# Side-chain replacements in an antibody against the FRMPD3 PDZ domain

The target was the PDZ domain of human FERM and PDZ domain-containing protein 3: QVTVHRDPIYGFGFVAGSERPVVVRSVRPGGPSENKLLAGDQIVAINEEDVSEAPRERLIELIRSAKEFIVLTVLHTH

The starting binder was an antibody Fv: VH: QVQLQESGPGLVKPSQTLSLTCSFSGFSLDDPDVGLGWIRQPSGKGLEWLAHIYAGDVKAYNPSLKSRLTISKDTSKNQVSLKITSVTAADTAVYFCARTNVIEQTLDSWGQGTLVTVSS VL: DIQMTQSTSSLSASVGDRVTITCRASQSIDDGLNWYQQKPGKAVKLLIYWADSLQSGVPSRFSGSGSGTDYTLTISSLQQEDFATYFCQQSYTVAPTFGQGTKLEIK

Numbering is sequential along each chain. The site on the target comprised a loop from Arg6 to Phe12, strand and loop residues from Val15 to Ser18 and around Arg25 and Arg28, and a helix bearing Arg56, Ile60, Ile63 and Arg64. It offered hydrophobic patches among several positive charges.

All structures and binding effects here were computed, and experiments would be needed to confirm them. Each step was compared with the baseline, the best design up to that point.

## Step 1: Light-chain position 50

Replacing light-chain tryptophan 50 with tyrosine was predicted to be tolerated, without a gain, so tryptophan stayed. Trp50 had rested against target Val15, Ala16, Arg56 and Ile60. The smaller Tyr50 kept Val15 and Arg56 and added a backbone hydrogen bond to Arg25. That bond may have offset the losses, which included light-chain Tyr49's contact with Ile60 and light-chain Asp52's salt bridge to Arg56.

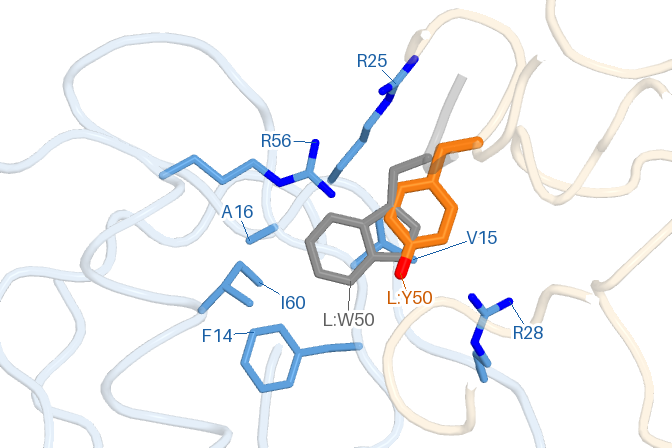
Light-chain tryptophan 50 (gray) to tyrosine (orange), with target residues including Val15, Arg25 and Arg56 in blue. The close-ups each come from a single predicted structure, whose polar contacts are dashed; the text follows the consensus of the predictions, so the two can differ.

## Step 2: Heavy-chain position 54

Heavy-chain tyrosine 54 to isoleucine was predicted to be severely damaging and was dropped. Tyr54 had lain against target Pro8 and Ile9. The variant could not be placed reliably on the target, so there were no new contacts to interpret.

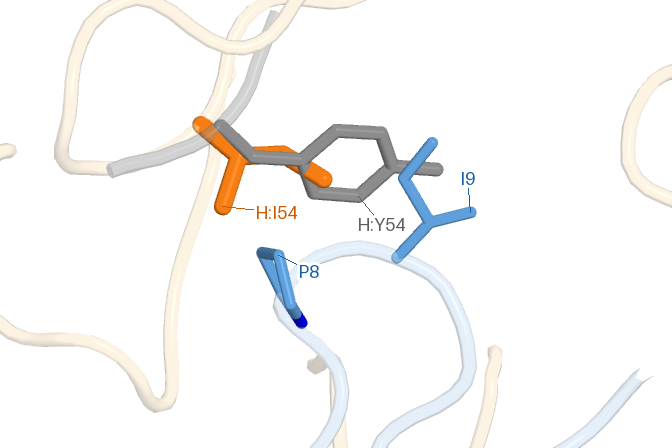
Heavy-chain tyrosine 54 to isoleucine, with target Pro8 and Ile9.

## Step 3: Heavy-chain position 54

With heavy-chain tyrosine 54 changed to glycine, predicted binding was reduced, and the baseline stood. Lacking a side chain, Gly54 made no consistent contact with the target. Leaving target Pro8 and Ile9 without the ring's cover probably accounted for the loss.

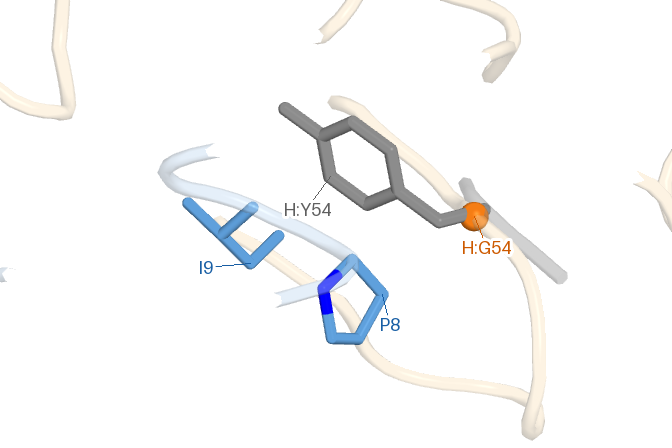
Heavy-chain tyrosine 54 to glycine, with target Pro8 and Ile9.

## Step 4: Heavy-chain position 33 and light-chain position 52

Heavy-chain aspartate 33 to histidine, together with light-chain aspartate 52 to tyrosine, left predicted binding essentially unchanged. Neither was kept. Position 33 traded a salt bridge with target Arg6 for packing against Arg64 and hydrogen bonds to the backbone of Arg64 and Ala66. Position 52 lost its salt bridges to target Arg25 and Arg56 and leaned on Arg25 instead.

Heavy-chain Ile103 also exchanged target Phe12 for Arg64, and heavy-chain Tyr54 lost Pro8. Gains and losses may have cancelled.

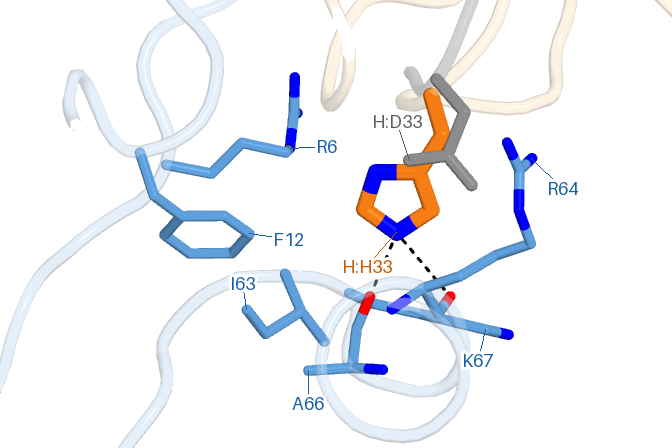
Heavy-chain aspartate 33 to histidine, with target Arg6, Arg64 and Ala66.

## Step 5: Light-chain position 52

Light-chain aspartate 52 to tryptophan was predicted to be tolerated, and the baseline did not change. The salt bridges to target Arg25 and Arg56 gave way to glancing contacts with those residues and Ser18. Perhaps the bridges were worth little, since forming an ion pair costs both partners some hydration.

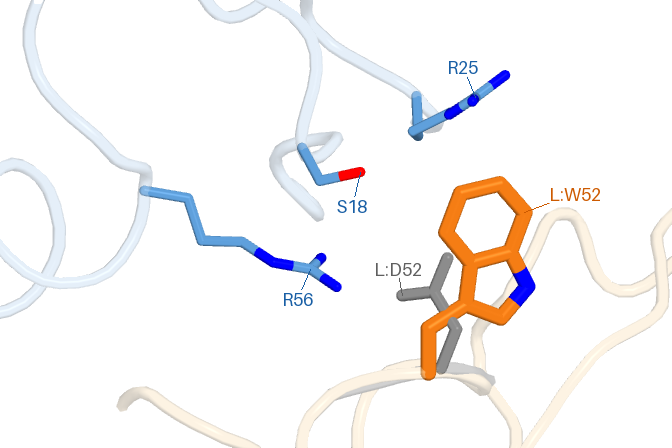
Light-chain aspartate 52 to tryptophan, near target Ser18, Arg25 and Arg56.

## Step 6: Light-chain position 30

Changing light-chain aspartate 30 to proline improved predicted binding and gave a new baseline. Both residues sat against target Ser26 and made a backbone hydrogen bond to it, so the contacts did not explain the gain. Proline restricts backbone motion and may have steadied CDR-L1 in this design.

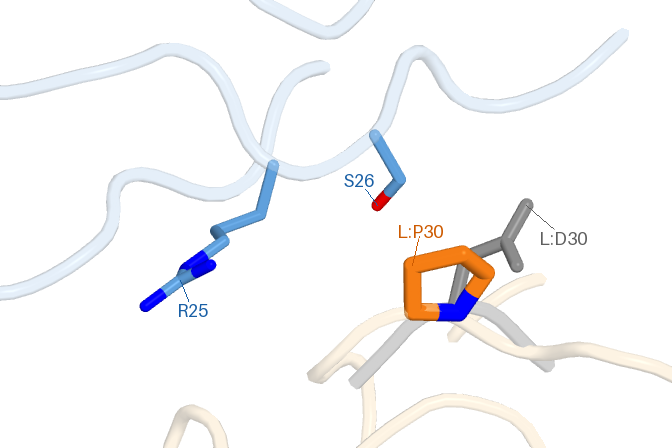
Light-chain aspartate 30 to proline, beside target Arg25 and Ser26.

## Step 7: Light-chain position 53

Light-chain serine 53 to asparagine made no appreciable difference to predicted binding, so serine remained. A hydrogen bond to target Arg56 became simple packing against the same residue, suggesting that the bond was dispensable.

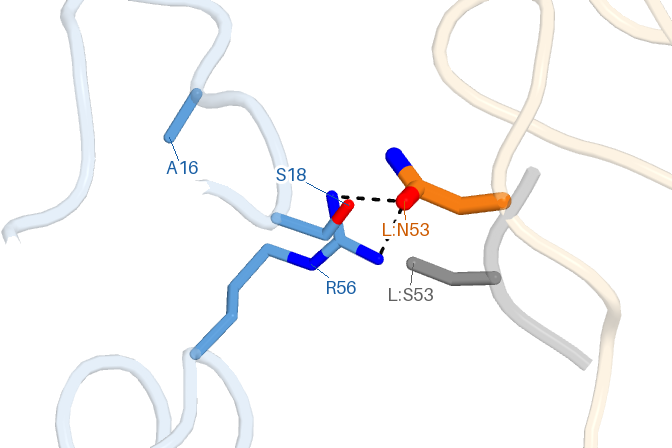
Light-chain serine 53 to asparagine, with target Ala16, Ser18 and Arg56.

## Step 8: Heavy-chain position 54

Heavy-chain tyrosine 54 to isoleucine, now on the baseline carrying light-chain Pro30, was predicted to bind worse and was discarded. This time Ile54 contacted target Pro8 and Ile9, just as tyrosine had. Reaching them was apparently not enough: a flat aromatic ring probably fitted against proline better than a branched aliphatic group did.

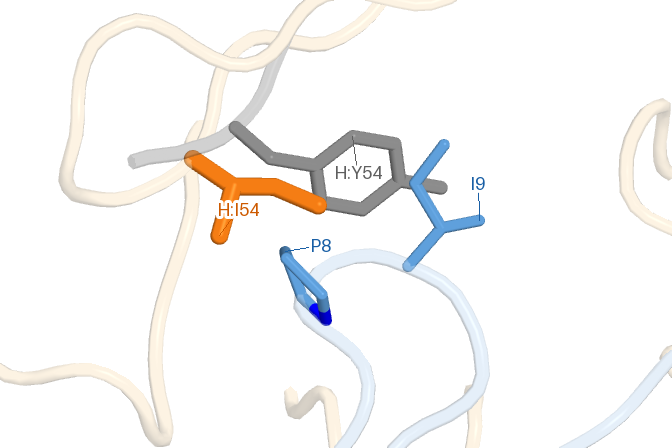
Heavy-chain tyrosine 54 to isoleucine, shown with target Pro8 and Ile9.

## Step 9: Light-chain positions 53 and 94

Light-chain serine 53 to phenylalanine and light-chain valine 94 to alanine were jointly predicted to be advantageous, and both entered the baseline. Where Ser53 had hydrogen-bonded to target Arg56, Phe53 spread across Arg56, Glu57 and Ile60. Ala94 kept valine's contact with target Tyr10 but no longer reached Ile9. Broader coverage of the helix was a plausible cause, but neither replacement was made alone, so the credit belonged to the pair.

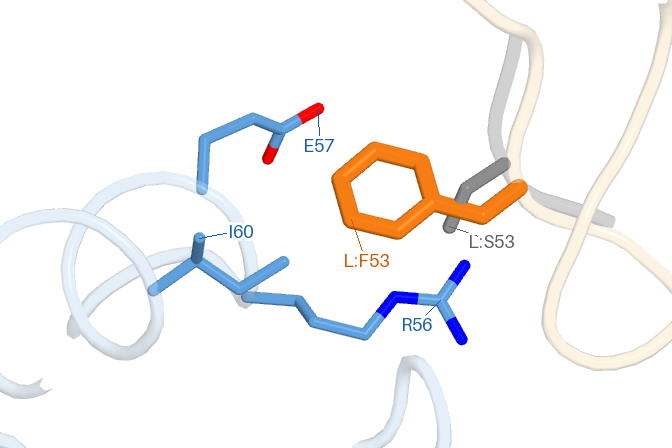
Light-chain serine 53 to phenylalanine, with target Arg56, Glu57 and Ile60.

## Step 10: Light-chain position 30

When light-chain proline 30 was returned to aspartate, predicted binding was about the same, and proline was retained. Asp30 still touched target Ser26 but lacked the backbone hydrogen bond. Target Arg56 switched its salt bridge from light-chain Asp52 to heavy-chain Glu104, light-chain Phe53 exchanged target Glu57 for Gly17, and light-chain Trp50 lost Ile60. Proline's earlier advantage thus seemed to depend on the surrounding design.

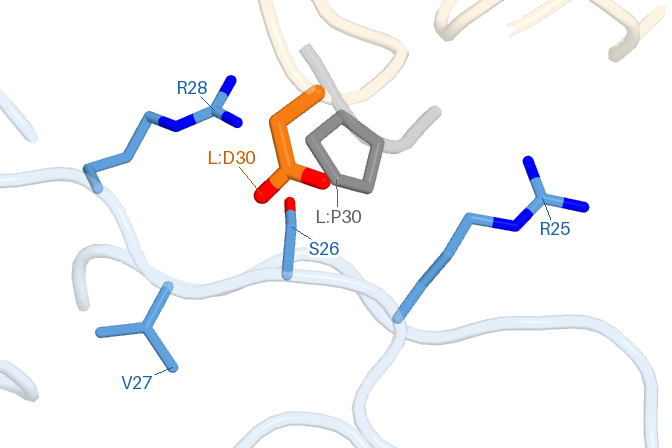
Light-chain proline 30 to aspartate, alongside target Arg25 through Arg28.

## Step 11: Heavy-chain position 33

The variant with heavy-chain aspartate 33 changed to asparagine was predicted to bind better and became the baseline. The salt bridge to target Arg6 became a hydrogen bond, while Asn33 also lay against Arg64 and hydrogen-bonded to its backbone. An amide can both donate and accept hydrogen bonds, which may have let it link the loop and helix.

Elsewhere, heavy-chain Ile103 reached target Ile60, heavy-chain Glu104 paired with Arg56, and light-chain Pro30 gained a backbone hydrogen bond to Arg28. Packing was lost between heavy-chain Gln105 and Arg28, light-chain Pro30 and Ser26, and light-chain Asp31 and Arg25, so the effect may not have been purely local.

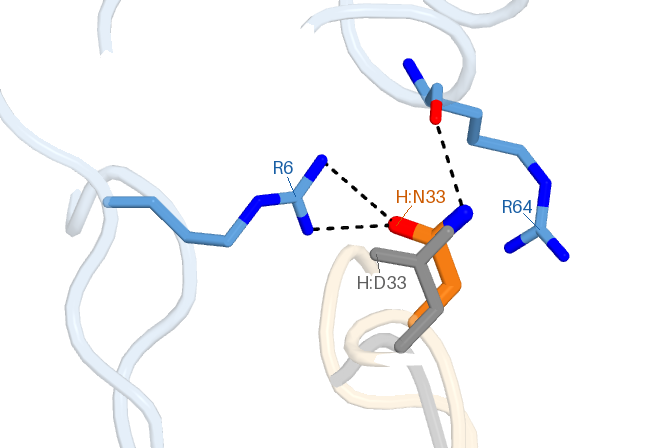
Heavy-chain aspartate 33 to asparagine, with target Arg6 and Arg64.

## Step 12: Light-chain positions 52 and 94

Combining light-chain aspartate 52 to tryptophan with light-chain alanine 94 to leucine reduced predicted binding, and neither was carried forward. Trp52 only grazed target Arg25, where aspartate had formed a salt bridge. Leu94 kept target Tyr10 and added Ile9. Light-chain Pro30 lost its hydrogen bond to target Arg28 and light-chain Tyr92 its packing there, although heavy-chain Gln105 regained Arg28 and light-chain Trp50 regained Ala16 and Arg56.

Trp52 alone had been tolerated, which cast suspicion on the bulkier leucine, but that result came from a different baseline.

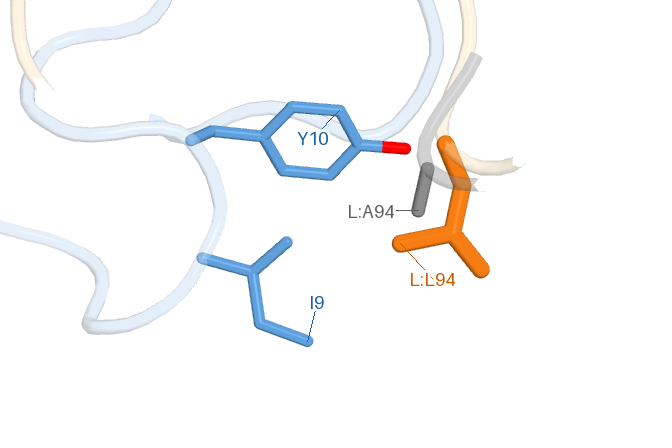
Light-chain alanine 94 to leucine, beside target Ile9 and Tyr10.

## Step 13: Heavy-chain position 101

Heavy-chain asparagine 101 to aspartate was predicted to be advantageous and joined the baseline. Asn101 in CDR-H3 had merely brushed target Arg64, whereas Asp101 formed a salt bridge with it. The side chains are nearly the same size and no other contact changed, so the added negative charge was the likely cause.

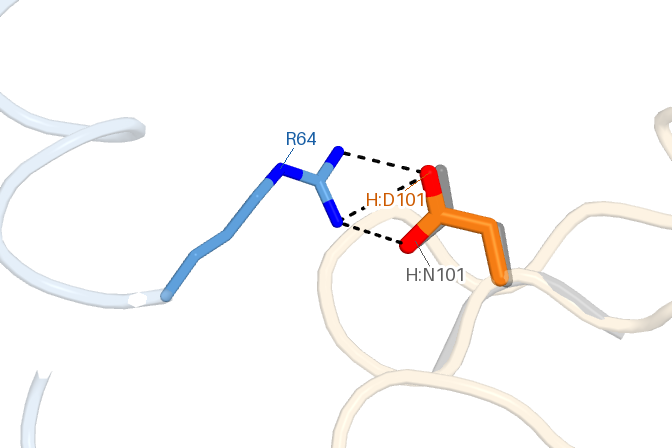
Heavy-chain asparagine 101 to aspartate, with target Arg64.

## Step 14: Heavy-chain position 101

Heavy-chain aspartate 101 to lysine was predicted to be damaging, so aspartate stayed. In place of the salt bridge, a positive charge now sat near target Arg64 and presumably repelled it. Heavy-chain Glu104 switched from Arg56 to Arg64, and heavy-chain Ile103 lost Ile60 and Arg64. Renewed packing of heavy-chain Gln105 against target Arg28 and light-chain Pro30 against Ser26 apparently did not compensate.

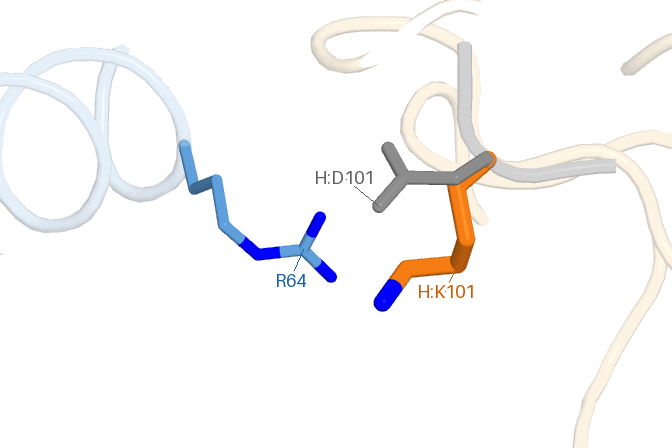
Heavy-chain aspartate 101 to lysine, with target Arg64.

## Step 15: Light-chain position 53

After light-chain phenylalanine 53 was changed to methionine, predicted binding was essentially unchanged, and phenylalanine was kept. In this baseline Phe53 contacted target Gly17, Ser18, Arg25 and Arg56. Met53 held on to Gly17 and Arg56, while light-chain Asp31 picked up Arg25. A flexible hydrophobic side chain seemed able to stand in for the ring.

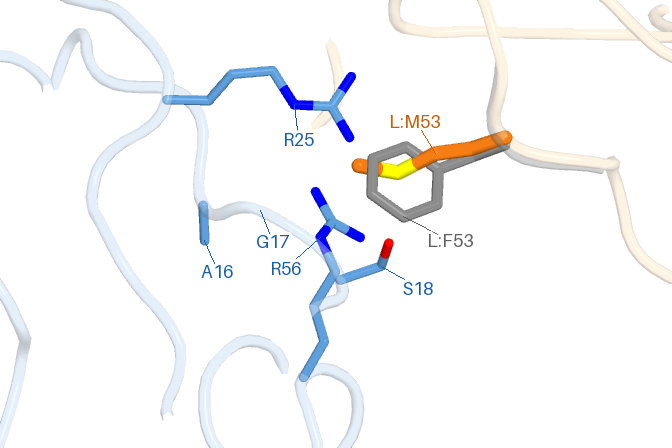
Light-chain phenylalanine 53 to methionine, with target Gly17, Ser18, Arg25 and Arg56.

## The final design and what the predictions favored

The best design was the baseline from step 13: VH: QVQLQESGPGLVKPSQTLSLTCSFSGFSLDDPNVGLGWIRQPSGKGLEWLAHIYAGDVKAYNPSLKSRLTISKDTSKNQVSLKITSVTAADTAVYFCARTDVIEQTLDSWGQGTLVTVSS VL: DIQMTQSTSSLSASVGDRVTITCRASQSIPDGLNWYQQKPGKAVKLLIYWADFLQSGVPSRFSGSGSGTDYTLTISSLQQEDFATYFCQQSYTAAPTFGQGTKLEIK

It carried heavy-chain Asn33 and Asp101 and light-chain Pro30, Phe53 and Ala94. It was predicted to bind far better than the starting antibody, and its interface was modelled with confidence.

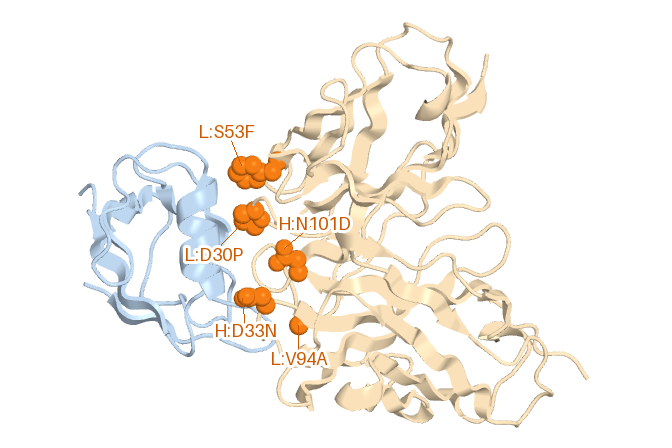
The final complex, with the target pale blue, the binder pale orange and side chains differing from the start as orange spheres.

At the target's Pro8 and Ile9, the predictions favored an aromatic ring, heavy-chain Tyr54, supported by heavy-chain Val58. At Arg64 they favored a negative charge from heavy-chain position 101, along with a neutral amide at heavy-chain position 33 that also reached Arg6. Heavy-chain Ile103 covered target Phe12 and the helix, while its neighbors Glu104 and Gln105 bonded to target Arg56 and the Ile9 backbone, though these residues were never varied.

On the light chain, the predictions favored a large hydrophobic residue at position 53, either phenylalanine or methionine, in combination with a small alanine at 94 against target Tyr10. Proline at 30 helped in one setting and mattered little in another. Position 50 accepted tryptophan or tyrosine, and the salt bridges from 52 appeared dispensable in the starting design, so not every target arginine seemed to reward an additional acidic partner.

The changes to avoid, by these predictions, were removing the ring at heavy-chain position 54, placing a positive charge at heavy-chain position 101, and enlarging light-chain positions 52 and 94 together.